# Minibinder variants against a Massilia DUF1963 domain-containing protein

The target was a DUF1963 domain-containing protein from unclassified Massilia.

Target sequence: MADSCTFSFYIELRDDLSPLELHTLDYLFNERPDPPDSWPRHAFFELGAPPYPMGGPNMFPGGAYVSASWRASDHPGMFSGVHFTCPNLKSYWFYEYHLYLAKWLATLSCARGHVGSFKDQGDAKGLPWLFFVYDRQLYMAEMNSSLPLVSLETGCVCPWP

Starting binder sequence: MEFSLKLDPSKDPDEQAEIYLEKAKKFLKELEKSSSDEDSSERKRQIHLGLIAINNIIRKSSKFKPEFREILKKLYELL

Structure prediction before any mutation:
């Protein structure tokens, strides 16, 4: 398989999300048929093409499986977390789409710690990369590495919290 | 070899873009020069690090987008 990556992501969301953020999450992950009137302010929504819905029977490029969870609340459709796995994802889609989606989801999160993994399936000996969220920002480190945490916003090495 | 592109968050990305482009060109050249008999996992690791770094700058800076896109294209082809 010349170009195939596995990307798994699971992230707990805050309970104070705006109506726009909730509508956008419902559209992307819960089969809501209408997109919001405008998108949230984030680079993910500025990629030049509209975001693909990920929930239900729709498969977007890379064979994604998508789930979303709701928190019981006064507001039906609020999410407690988002989980998705892309078992056969082209590297172009990962870097140009899914990584930006993960960065946006991090801004919505109350998570602190591990939220996902990436594995280049064309590299059988390669170690997975692990993703972490701290302070609503996304980071990465190689699995089993004592190497420092890397900020995906800046590319800079950061101390572990 | 490790791609050492790091944005200075205190500086305008456009001010850093030319230096970034020259570093990205050098990185690609060194990567293309490396033997196919080298550890293929380390080569792929370096490609992935370069893809992360260059995709980040291309979204933050308005300068040299076609040049950065050409480098990205070559990196995707090397995977």
């Amino acid at each position: 398989m010349a170009d195939s990556c596995t990307f798994s992501f699971y992230i707990e969301l805050r309970d104070d999300l705006s109506p726009l953020e909730l509508h956008t999450l419902d559209y992307l992950f819960n089969e809501r048929p209408d997109p919001p009137d405008s998108w949230p302010r984030h680079a993910f929504f500025e990629l030049g093409a509209p975001p693909y819905p990920m929930g239900g029977p729709n498969m977007f490029p890379g064979g994604a499986y998508v789930s979303a969870s709701w928190r019981a609340s006064d507001h039906p459709g609020m999410f407690s977390g988002v989980h998705f796995t892309c078992p056969n994802l082209k590297s172009y889609w990962f870097y140009e789409y899914h990584l930006y989606l993960a960065k946006w989801l991090a801004t919505l999160s109350c998570a602190r710690g591990h939220v996902g993994s990436f594995k280049d399936q064309g590299d059988a000996k390669g170690l997975p990369w692990l993703f972490f969220v701290y302070d609503r920002q996304l980071y990465m480190a190689e699995m089993n590495s004592s190497l420092p945490l890397v900020s995906l916003e800046t590319g800079c090495v950061c101390p572990w919290p | 070899m490790e791609f050492s592109l790091k944005l200075d968050p205190s500086k305008d990305p456009d001010e850093q873009a030319e230096i970034y482009l020259e570093k990205a060109k050098k990185f690609l050249k060194e990567l293309e020069k490396s033997s196919s008999d080298e550890d293929s996992s380390e080569r792929k690791r370096q490609i992935h690090l370069g893809l992360i770094a260059i995709n980040n700058i291309i979204r933050k800076s308005s300068k040299f987008k076609p040049e950065f896109r050409e480098i990205l294209k070559k990196l995707y082809e090397l995977l």

All structures and binding effects described here were computed, and none was measured.

## Helix 3 and the start of helix 2

The variant with the binder swaps L72->V and Y76->F was predicted to be far less able to bind the target than the starting design. Both sites lay in helix 3. Y76 had rested against target Y92 and hydrogen-bonded to target E96, while F76 touched target S91, Y92 and Y95 but had no hydroxyl for that bond. V72 lost the leucine's faint contact with E96. The missing hydroxyl was a plausible cause, though the swaps were not tested separately.

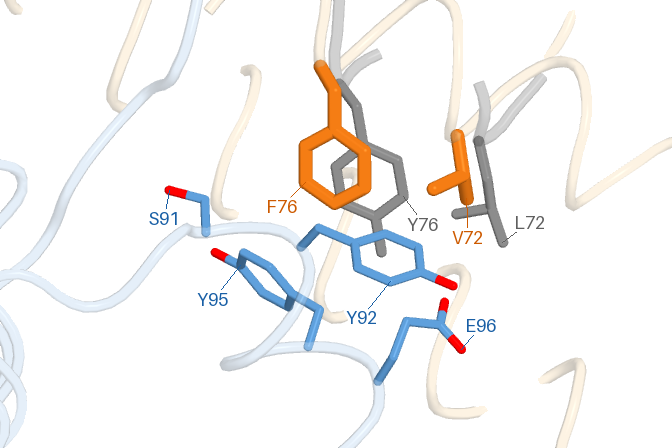
Binder swaps Y76->F and L72->V near target S91, Y92, Y95 and E96, with old side chains gray, new ones orange and target residues blue. Each close-up shows one of several predicted models, with close polar atoms joined by dashes; the text counts only contacts that most of the models share.

S41->D, in helix 2, rendered the binder less potent in the predictions. The serine had hydrogen-bonded to target D123, whereas the aspartate found no lasting partner, perhaps because the two carboxylates repelled each other. Binder K44 gained a salt bridge to D123, but binder R45 lost its own to target E142.

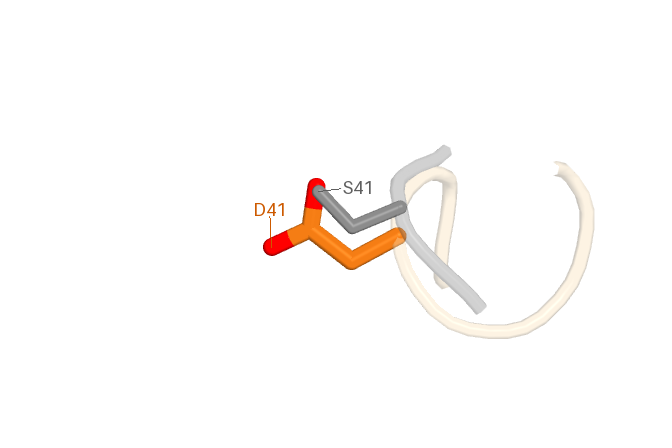
Binder swap S41->D, with the old binder laid onto the new pose and no target residue near enough to draw.

Our model suggested that Y76->K with L79->H severely hindered recognition of the target. No reliable complex emerged, so the new contacts were unknown. Lysine gave up the ring that had met target Y92 and the hydroxyl that had bonded to target E96, probably a greater loss than terminal L79's light contact with target S91 and D120.

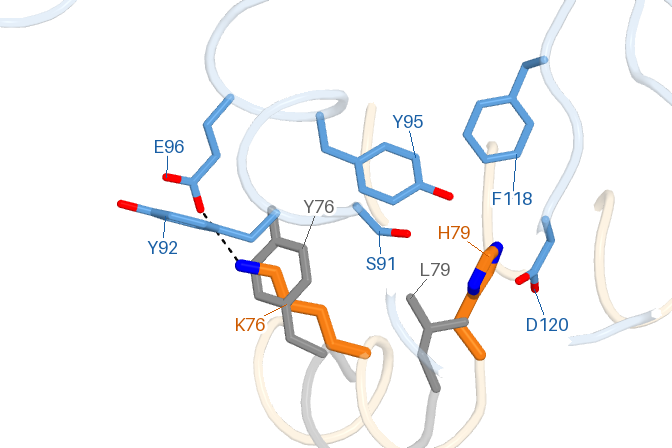
Binder swaps Y76->K and L79->H near target S91, Y92, Y95, E96, F118 and D120.

## Helix 2 at the aromatic patch and acidic loop

The R45->S and I52->T variant was expected to be less able to bind. Serine only grazed target E142, with which the arginine had formed a salt bridge. I52 had nestled against target Y95, W129 and M140, while the smaller, more polar threonine merely brushed Y95, W129 and L152. New hydrogen bonds elsewhere on helix 2 apparently did not make up for these losses.

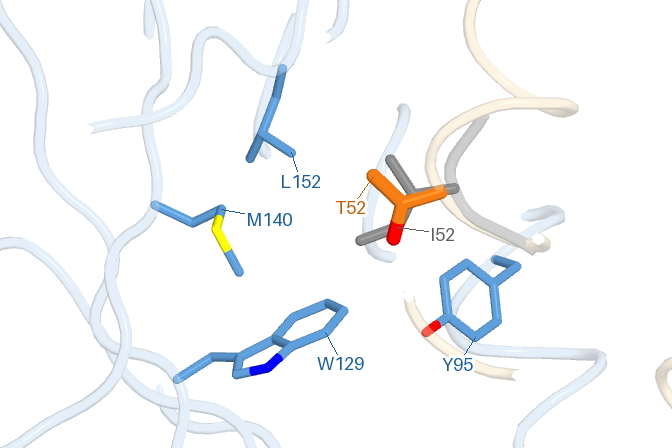
Binder swap I52->T near target Y95, W129, M140 and L152.

Together, K44->R and H48->F made the binder far less potent in the computation, and no dependable binding arrangement was found. K44 had formed a salt bridge with target D120. H48 had lain among target Y95, F118 and W129 while hydrogen-bonding to Y95 and D120. Arginine kept the charge at 44, but phenylalanine could not supply the histidine's bonds, which made it the likelier cause.

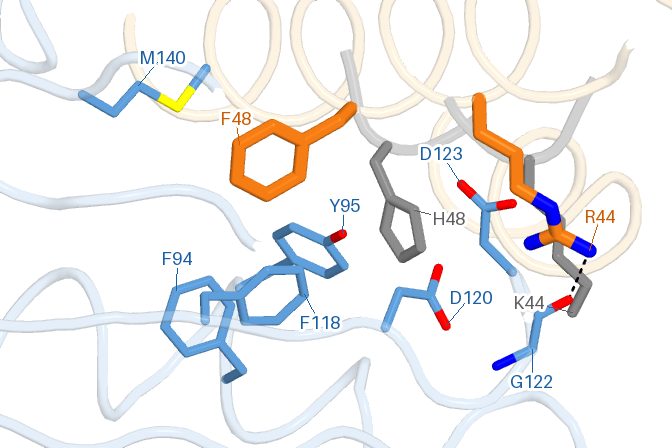
Binder swaps H48->F and K44->R near target Y95, F118, D120, G122 and D123.

The model indicated that H48->Q with L51->I hindered recognition. Glutamine touched and hydrogen-bonded to target Y95 and W129, but no longer reached target F118 or D120. I51 met Y95 as the leucine had. Elsewhere, binder S41 lost its bond to target D123, and binder R69 its salt bridge to target E96. Histidine's combination of a flat ring and polar nitrogens seemed hard to replace.

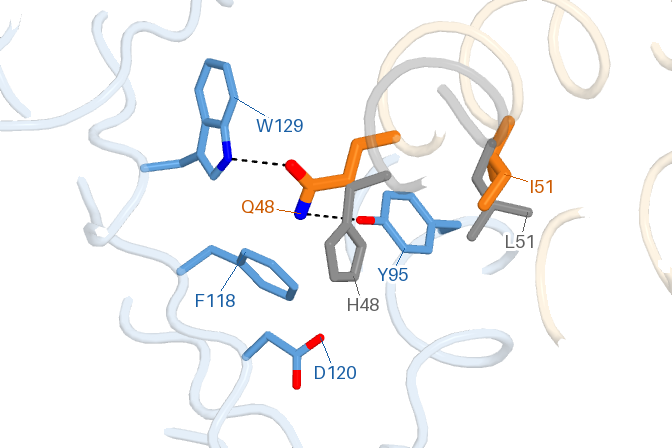
Binder swaps H48->Q and L51->I near target Y95, F118, D120 and W129.

K44->R alone was predicted to leave the binder better able to bind. Arginine kept the salt bridge to target D120 and the contact with target D123, and added hydrogen bonds to the backbone of target A2 and G122. Its broad guanidinium group can serve several acceptors at once, which probably suited this loop. The result also pointed to H48->F as the problem in the earlier pair. This variant became the working design.

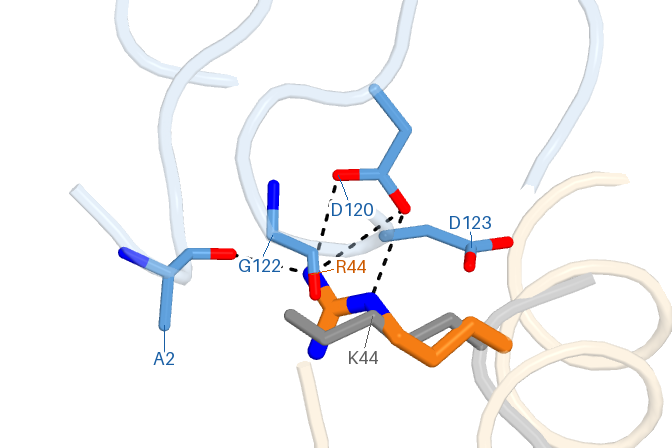
Binder swap K44->R near target A2, D120, G122 and D123.

## The ends of helix 2 and the chain termini

S41->H with R59->Q rendered the binder more potent by prediction. H41 kept the hydrogen bond to target D123 and laid its ring against D123 and K125. R59 had leaned on target Y100, while Q59 also reached target A43 and hydrogen-bonded to target K103, a lysine likely to prefer a neutral neighbour. Binder L7 gained a backbone hydrogen bond with target T154, although binder R44 and K60 lost bonds to the target's backbone. Neither swap could be credited alone, and both entered the working design.

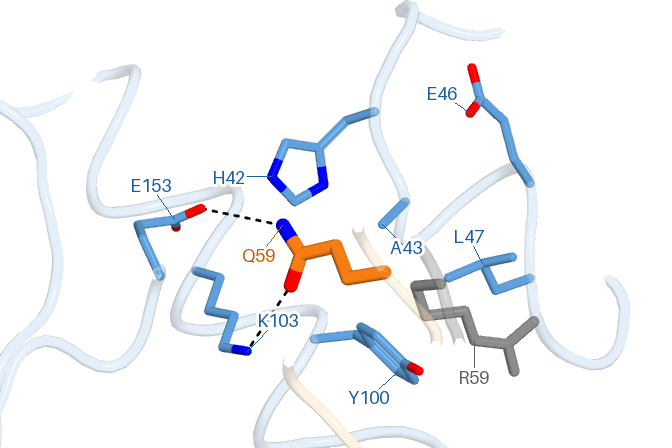
Binder swap R59->Q near target A43, L47, Y100, K103 and E153.

Our model suggested that L7->A with L79->N impaired recognition. L7, in the N-terminal loop, had both pressed against target T154 and bonded to its backbone, whereas alanine only skimmed target T154 and C156. Neighbouring binder K6 also lost contact with C156. Position 79 stayed marginal with either residue, so a loosened N-terminal loop was the more plausible explanation.

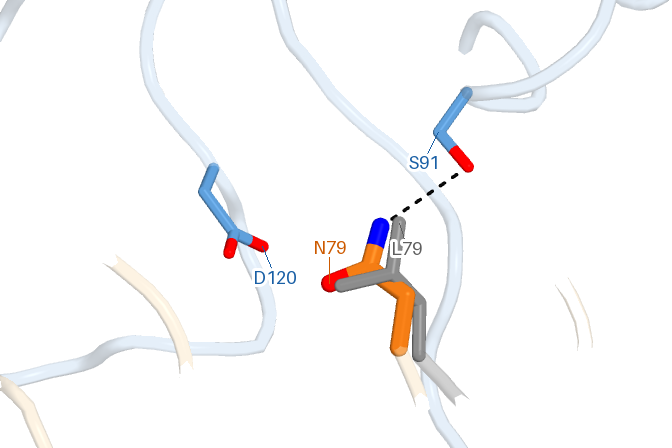
Binder swap L79->N near target S91 and D120.

The L49->M variant, altered in mid-helix 2, was computed to be about as able to bind as the working design. Methionine retained the leucine's contact with target W129 and also reached target M140. Either nonpolar side chain seemed adequate here, and L49 stayed.

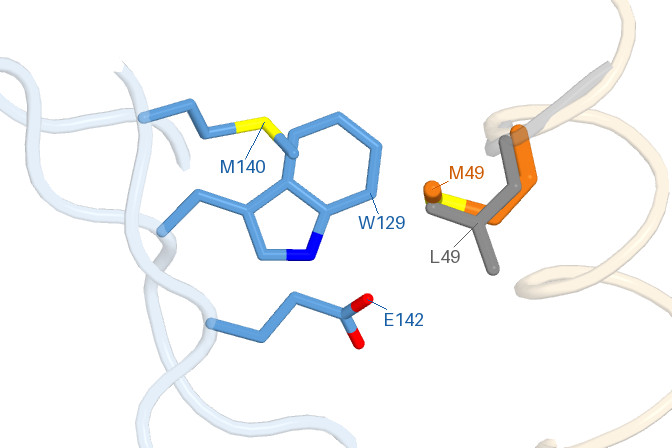
Binder swap L49->M near target W129, M140 and E142.

S4->P with K65->R gave a binder predicted to be more potent. In helix 3, R65 settled against target L47, which the lysine had scarcely reached, while binder N55 lost a hydrogen bond to target Y100. Neither serine nor proline at position 4 held a contact with the target. Proline might have stiffened the N-terminal loop, but the contacts could not apportion the gain. Both swaps joined the working design.

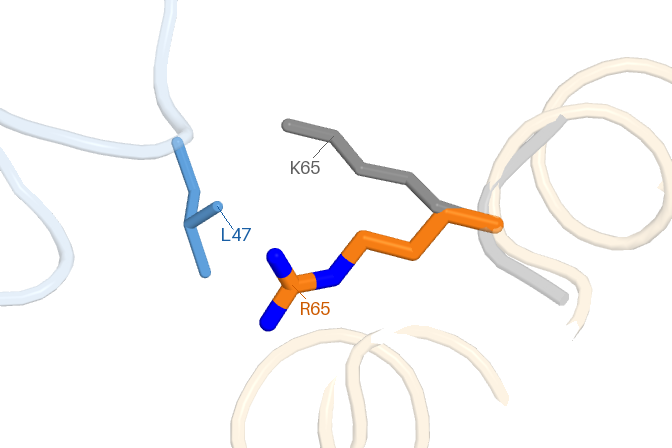
Binder swap K65->R beside target L47.

## Helix 2 along target Y95, Y100 and K103

In the model, S34->A with N56->L had little effect on recognition. Loop position 34 made no lasting contact either way. L56 traded the asparagine's hydrogen bond to target K103 for contact with target E153 and T154, and binder K60 regained a bond to the E153 backbone. The exchange appeared roughly even, and neither swap was kept.

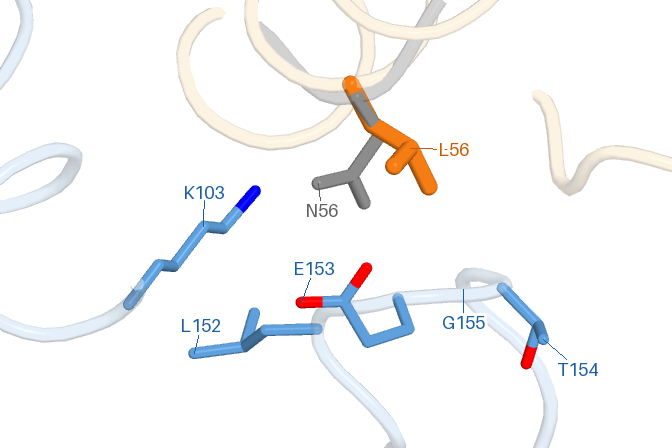
Binder swap N56->L near target K103, L152, E153 and T154.

The S34->A and I52->L variant was expected to bind about as well as the working design. A34 again stayed clear of the target. L52 met target Y95, W129 and M140 just as isoleucine had, although binder L49 lost touch with W129. Taken with the threonine variant, this suggested that nonpolar bulk mattered more at 52 than exact shape. The swaps were not carried forward.

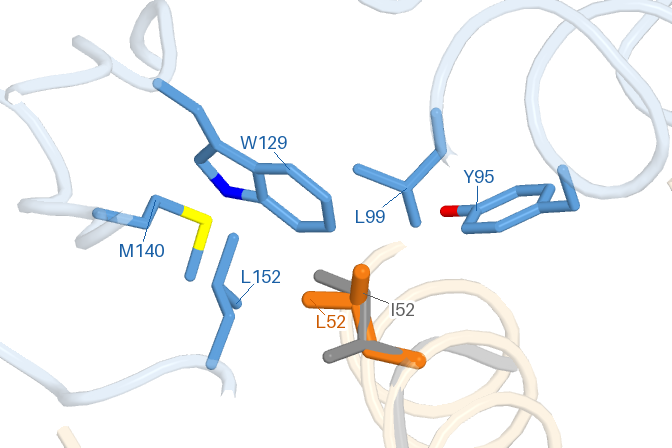
Binder swap I52->L near target Y95, L99, W129, M140 and L152.

F3->L with N55->L left the binder neither clearly more nor less potent in the predictions. L3 kept the phenylalanine's contact with target G155 and added target V150. L55 lay against target Y95 and Y100 but gave up the asparagine's hydrogen bonds to the Y95 backbone and target K103. Added nonpolar contact may have offset those bonds, and the working design stayed as it was.

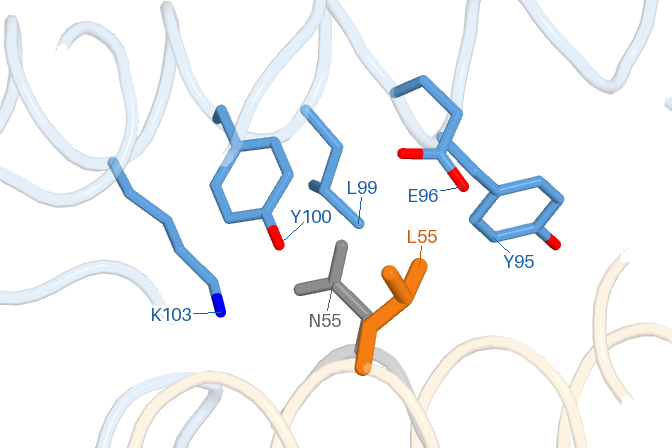
Binder swap N55->L near target Y95, E96, L99, Y100 and K103.

## The arginines facing target D120 and E96

Our model suggested that R44->G greatly hindered recognition, and it yielded no trustworthy complex. Glycine had no side chain to pair with target D120 or to bond to the backbone of target A2 and G122, and it may also have weakened helix 2. As a lone swap, it marked position 44 as a likely anchor.

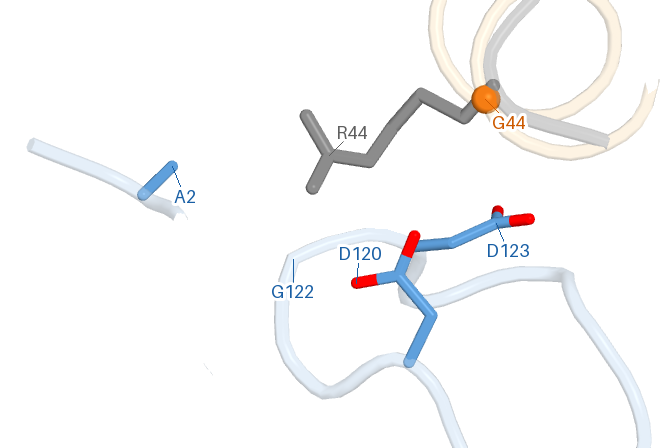
Binder swap R44->G near target A2, D120, G122 and D123, with the variant laid onto the earlier design's pose.

The L51->V and R69->L variant was predicted to be far less able to bind. L51 had rested on target Y95, and R69, in helix 3, had linked target E96 and the L47 backbone through a salt bridge and a hydrogen bond. Neither replacement kept a stable contact, the binder shifted on the target, and binder L49 and N55 lost contacts too. Either the shorter side chain at 51 or the missing charge at 69 could have been responsible.

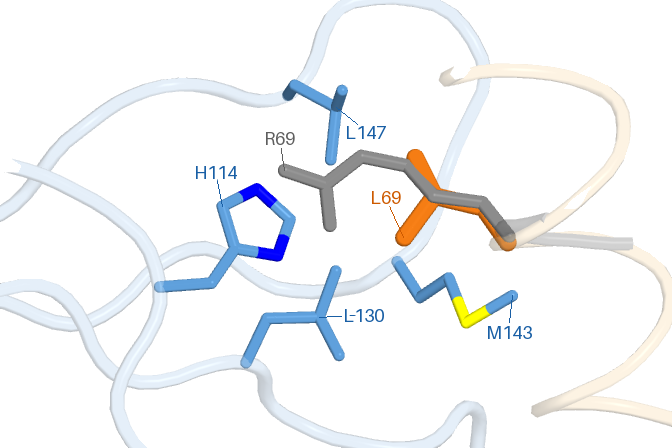
Binder swap R69->L, with the old binder laid onto the new pose, near target H114, L130, M143 and L147.

## The whole interface

The best design overall carried S4->P, S41->H, K44->R, R59->Q and K65->R. It was predicted to bind far better than the starting design, and its interface was modelled with confidence.

Final binder sequence: MEFPLKLDPSKDPDEQAEIYLEKAKKFLKELEKSSSDEDSHERRRQIHLGLIAINNIIQKSSKFRPEFREILKKLYELL

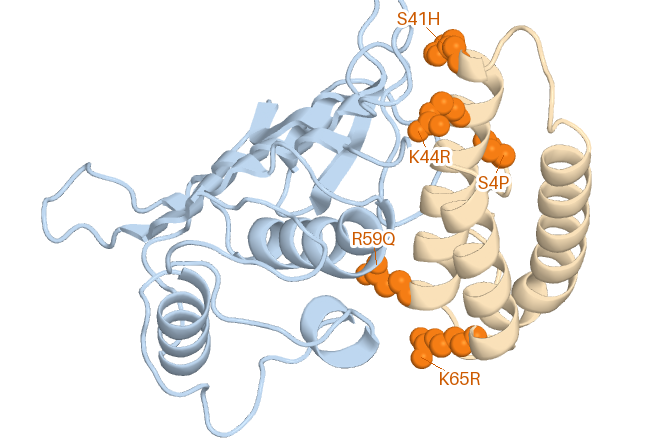
The whole final complex, with the target pale blue, the binder pale orange and side chains that differ from the start as orange spheres.

The predictions favored a binder whose helix 2 covered the target's Y95, W129 and M140 with sizeable nonpolar side chains: leucine or methionine at 49, leucine at 51, and isoleucine or leucine at 52. Beside them, binder H48 bridged the target's aromatic rings and D120. The acidic rim favored arginine at binder 44 for target D120, the best-isolated preference, and probably at 45 for target E142 and 69 for target E96. Paired swaps also supported binder H41 at target D123, Q59 at target K103, P4 with R65, L7 at target T154, and Y76 with its hydroxyl at target E96. Binder positions 3, 34, 55 and 56 tolerated the nonpolar replacements tried.

The predictions argued against an acid at 41 and glycine at 44. Less directly, they disfavored replacing H48 or Y76, removing the charge at 45 or 69, and shrinking the side chains at 7, 51 or 52.